# Designing a minibinder against adenosylcobinamide kinase

This site on adenosylcobinamide kinase from Bacillaceae posed a mixed chemical problem. Tryptophan, tyrosine and leucine side chains offered greasy surface to cover, but beside them lay an aspartate and glycine-containing loops, whose polar groups are costly to bury without a partner.

Target sequence: MHFITGGAFNGKSQWVKDYYQLNERPSRWFSAYFGNLINYRFQEPDSSLIVMEGLELLIKNECQTIEIQEWRQSWQKELSSWKAWEQKKNGRQVIFIGTDISKGIVPVDPNERKWRDLTGWAYQDLAAACDRVDLIWYGLGTQLK

Starting binder, 74 residues: SELLRMFIRSAGAKSPEEWERIVKARIERYDVNPVPAYKDFEELLRIAEQSPEYRPYAPAFKRVIERLASKIAQ

Every structure and binding effect here was predicted by computation, not measured in a lab.

Initially, the binder's first helix laid L3, F7 and A11 against the target's W137–L140 stretch. From the second helix, R26 hydrogen-bonded to the backbone of target G139 and R29 formed a salt bridge with target D18. The next loop supplied Y30, V32 and N33, while the third helix gathered around target Y138. Each round modified the baseline, the best design so far.

## Round 1: V23W, Y30H, D40Y

The predicted grip of the V23W, Y30H, D40Y variant loosened. Binder Y30 had hydrogen-bonded to target D18, and binder D40 to target Y138, while V23 only grazed target L140. The variant could not be placed reliably, so the cause stayed uncertain.

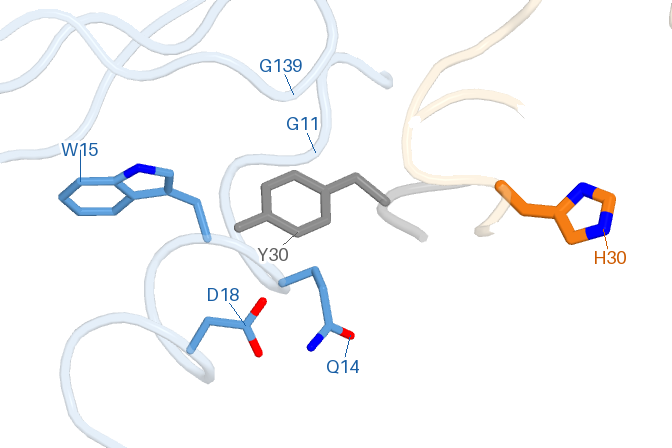
Y30H laid onto the earlier pose, with the old side chain gray, the new one orange, and target G11, Q14, W15, D18 and G139 blue. Here and below, any dashes link polar atoms that lie close in one sampled model; some don't hold up in repeat predictions, and the text doesn't count them.

## Round 2: Y30S

The Y30S variant's affinity was estimated to be lower than the baseline's. Tyrosine had spanned target G11, Q14, W15, D18 and G139. No convincing bound structure emerged, but serine was probably too short to fill that space or carry its hydroxyl to the aspartate.

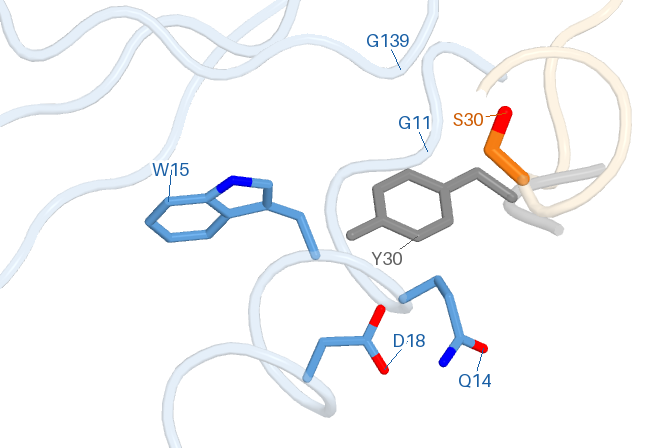
Y30S beside target G11, Q14, W15, D18 and G139.

## Round 3: L3Y, R26A, D40E

L3Y, R26A and D40E versus the baseline: predicted advantage to the baseline. Alanine could not supply R26's side-chain hydrogen bond to target G139, and the other substitutions enlarged residues touching target W137 and Y138. With the binding geometry unresolved, any of them could have mattered.

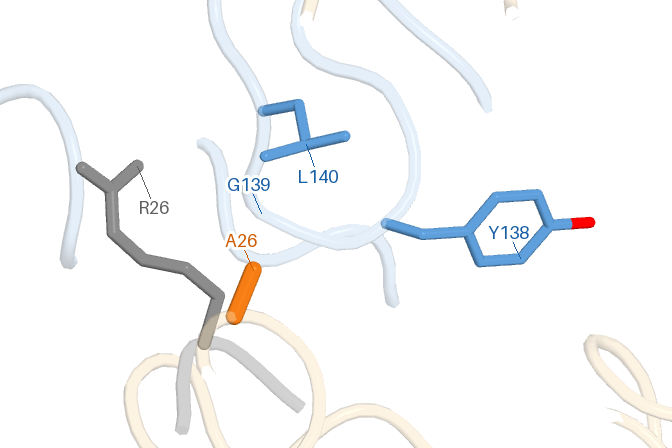
R26A beside target Y138, G139 and L140.

## Round 4: F7I, F41I

In a word, the prediction for F7I with F41I was worse. Both phenylalanines had rested against target Y138, with F7 also reaching target W137 and L140. The variant gave no trustworthy complex, and the two effects could not be separated.

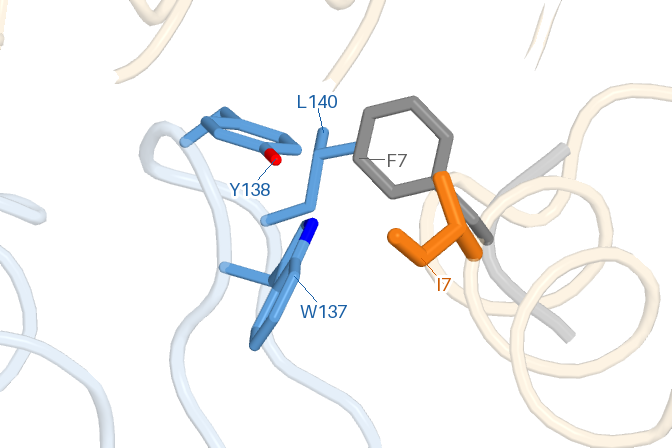
F7I beside target W137, Y138 and L140.

## Round 5: V32I

With V32I, the modelled grip neither tightened nor loosened. The larger loop residue kept touching target Y138 and reached target N10, but binder Y30 lost its packing against target D18. Those changes may have cancelled, and valine stayed.

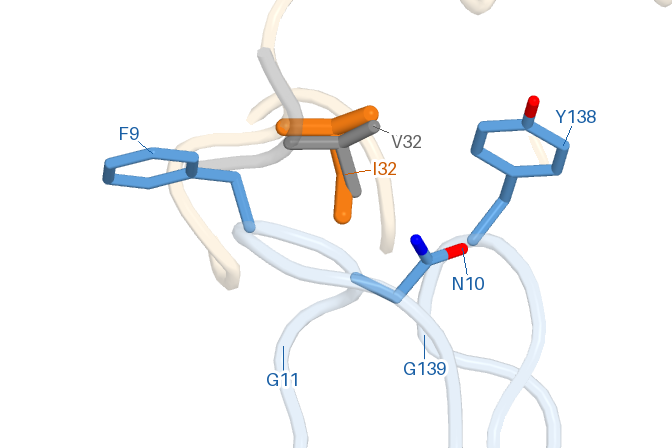
V32I near target F9, N10 and Y138.

## Round 6: I22F, R29K, Y30L

Estimated affinity fell below the baseline's with I22F, R29K and Y30L. Binder I22 had merely brushed target L140, whereas R29 and Y30 both engaged target D18. Disturbing those polar partners was a plausible cause, though no dependable structure showed it.

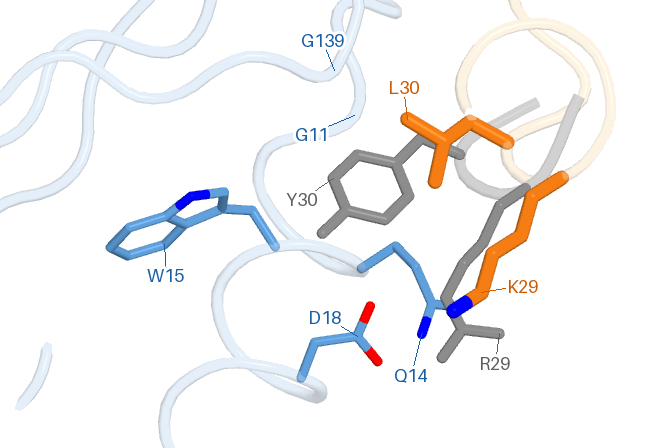
Y30L and R29K laid onto the earlier pose near target Q14, W15 and D18.

## Round 7: F7V

F7V versus the baseline: a large predicted advantage to the variant. Valine kept only target W137 of the ring's three partners. Elsewhere, binder P36 gained packing and a backbone hydrogen bond with target Y138, and V23 replaced A11 and R26 against target L140. The smaller side chain may have let the helices settle differently. F7V entered the baseline.

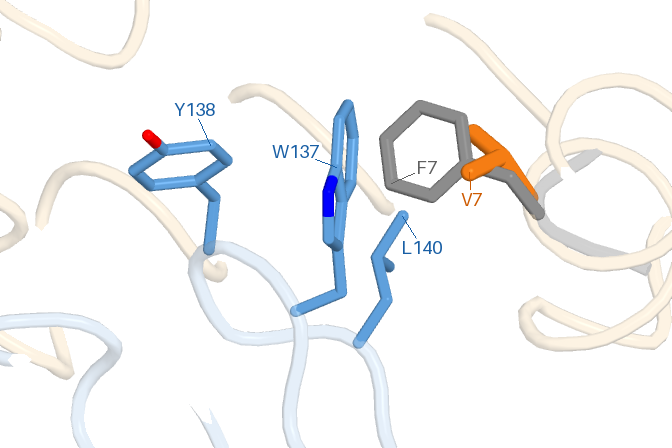
F7V beside target W137, Y138 and L140.

## Round 8: L3I, D40A

One word summed up the prediction for L3I with D40A: worse. Binder I3 scarcely reached target W137. A40 touched target W137 and Y138 but could not make aspartate's hydrogen bond to the latter, and binder P36 lost its bond too. Nonpolar contact apparently did not compensate.

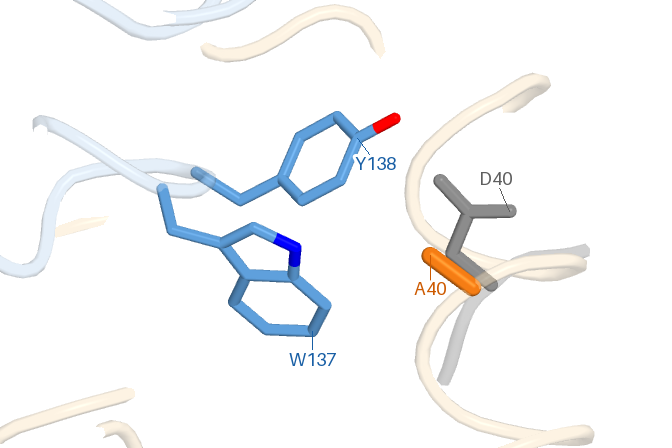
D40A beside target W137 and Y138.

## Round 9: S10M, N33D

The computed grip tightened with S10M and N33D, and both were carried forward. Where serine had hardly reached from the first helix, the long, flexible methionine lay across target W137, L140, G141 and T142. Binder D33 kept asparagine's backbone hydrogen bond with target F9. The contacts pointed toward methionine, although neither substitution was tested alone.

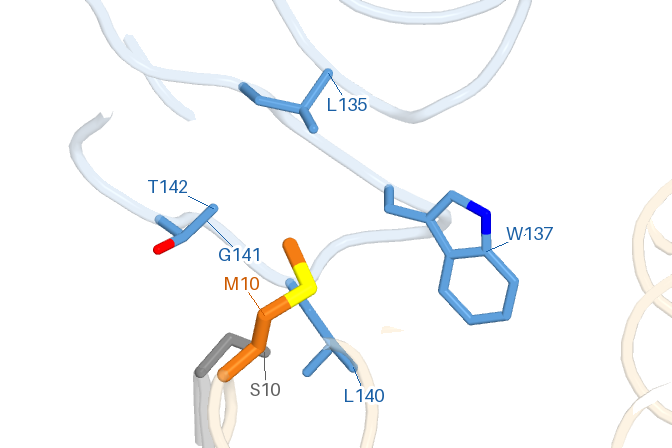
S10M beside target W137, L140, G141 and T142.

## Round 10: D40P, F41Y, P56D

The estimated affinity of the D40P, F41Y, P56D variant was far below the baseline's. Binder Y41 gained a hydrogen bond to the backbone of target Y138, but positions 36 and 40 lost theirs to that residue, as did R26 to target G139. Proline may have distorted the third helix. Binder position 56 made no lasting target contact.

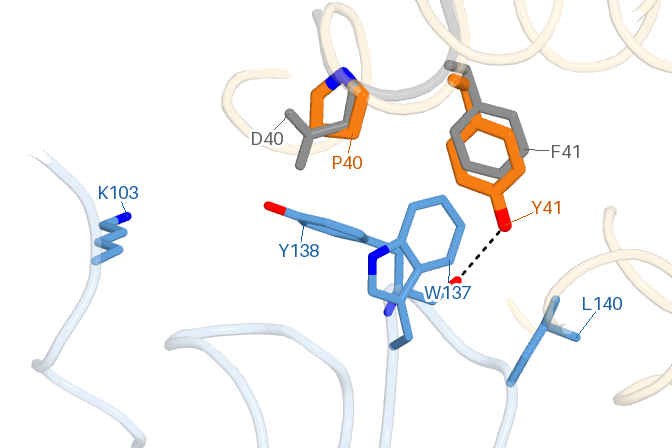
F41Y and D40P near target W137, Y138 and L140.

## Round 11: M10S, A11V, D40E

M10S, A11V and D40E versus the baseline: the baseline had the predicted advantage. Serine surrendered methionine's broad coverage, and binder V11 only skimmed target L140. Glutamate kept aspartate's charge but lost the hydrogen bond to target Y138, suggesting that length mattered at position 40.

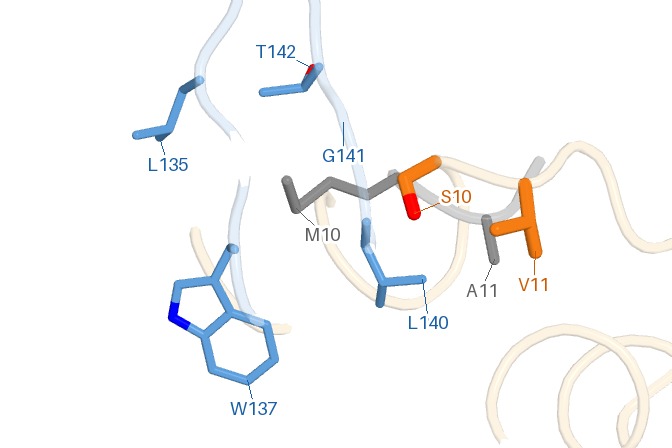
M10S and A11V near target W137, L140, G141 and T142.

## Round 12: L44R

If I had to sum up the prediction for L44R, it would be much worse. This third-helix position touched target W137 before and after, while binder R26 lost contact with target L140. That alone explained little, but putting a charge in leucine's greasy surroundings was probably costly.

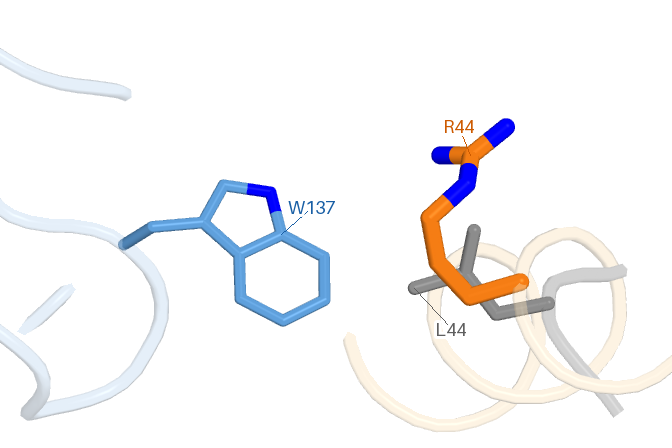
L44R beside target W137.

## Round 13: K24R, V32I, F41Y

The predicted grip tightened with K24R, V32I and F41Y, making this the new baseline. Binder I32 reached target N10, and neighbouring D31 gained packing on target F9 and a backbone hydrogen bond with target G11. Y41 kept target W137 but left Y138, while R24 had no consistent target partner. A better-seated loop was a plausible explanation, but V32I alone had been neutral earlier, so no single substitution earned the credit.

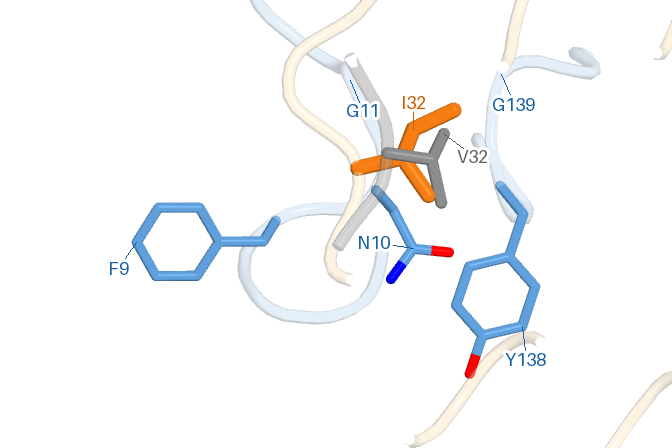
V32I near target F9, N10, G11 and Y138.

## Round 14: Y30F, Y41F

With Y30F and Y41F, affinity was estimated to be far lower than the baseline's. Each removed just a hydroxyl. Binder F30 kept most of tyrosine's neighbours but lost target D18, and binder D31's bond to target G11 disappeared. The Y30 hydroxyl seemed the likelier cause, though reverting position 41 could have contributed.

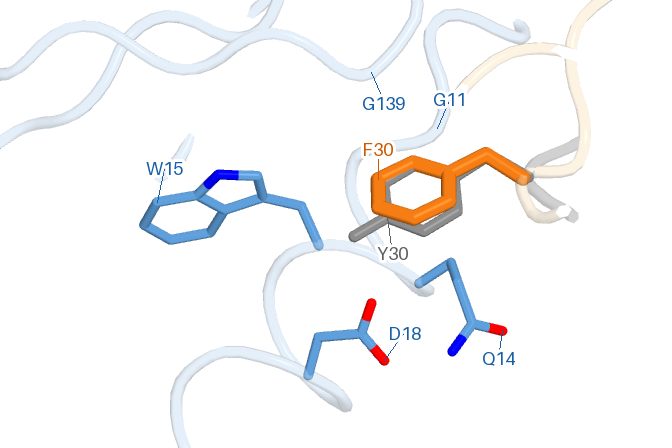
Y30F beside target G11, Q14, W15, D18 and G139.

## Round 15: D40P

D40P versus the baseline: a large computed advantage to the baseline. Proline touched target W137 and Y138 but gave up the hydrogen bond to Y138, and binder D31's bond to target G11 went too. This isolated position 40, where both the missing carboxylate and helix strain may have hurt.

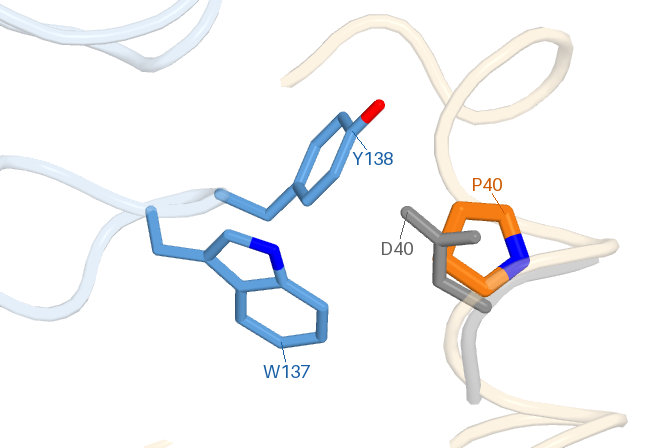
D40P beside target W137 and Y138.

## Round 16: M6R

The predicted effect of M6R was, in a word, neutral. Methionine in the first helix had leaned on target T142, which arginine only grazed. That contact seemed to contribute little, and the baseline stood.

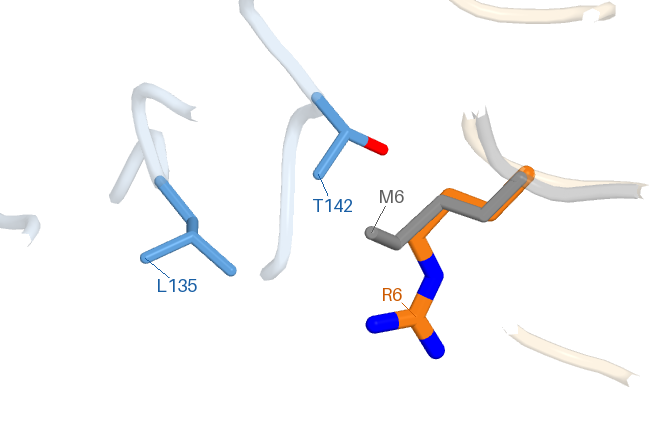
M6R near target L135 and T142.

## Round 17: Y30G, I32V, Y41Q

The modelled grip loosened sharply with Y30G, I32V and Y41Q. Glycine removed the side chain bridging target D18 and G139, valine shortened the one reaching target N10, and glutamine replaced a ring against target W137. No reliable complex was found, so their shares remained unknown.

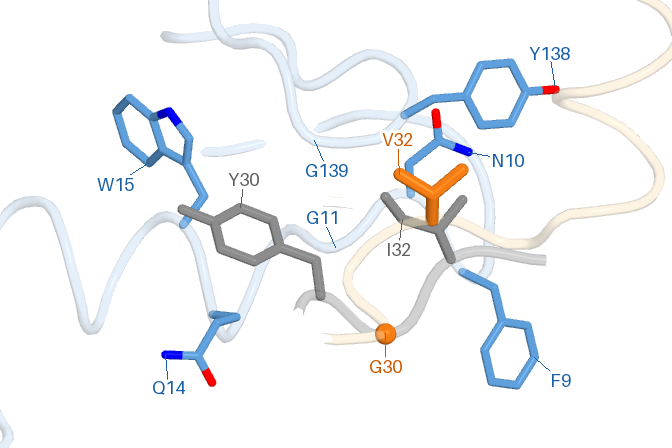
Y30G and I32V near target N10, G11, W15 and Y138.

## What this target wants

The best design came from round 13 and was predicted to bind far better than the start. It carried F7V, S10M, K24R, V32I, N33D and F41Y.

Final sequence: SELLRMVIRMAGAKSPEEWERIVRARIERYDIDPVPAYKDYEELLRIAEQSPEYRPYAPAFKRVIERLASKIAQ

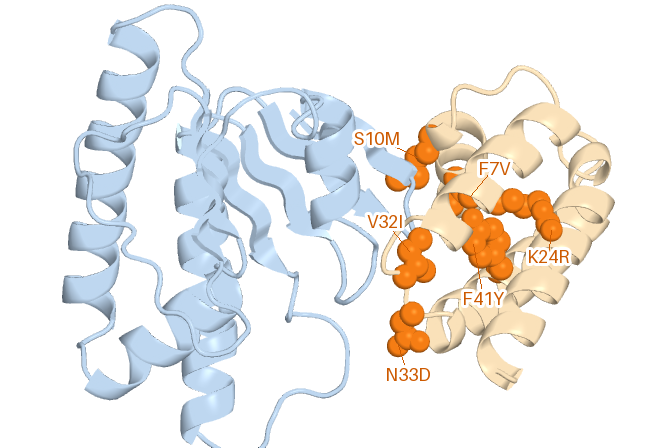
The final complex, with the target pale blue, the binder pale orange and side chains that differ from the start as orange spheres.

The predictions favored two precise polar anchors on the binder: tyrosine at 30, filling the space by target W15 and bonding to D18, and aspartate at 40, bonding to target Y138. Every variant that changed either fared worse. Binder R26 and R29 added links to target G139 and D18, though neither was tested alone, and the loop at 31–33 paired its backbone with target F9 and G11.

Around target W137, the predictions favored well-fitted, largely nonpolar side chains: a small valine at 7, leucine at 44 and, as parts of combined changes, methionine at 10 and tyrosine at 41. They argued against a bulky phenylalanine at 7, arginine at 44, proline at 40, and trading either anchor's hydrogen bond for packing alone.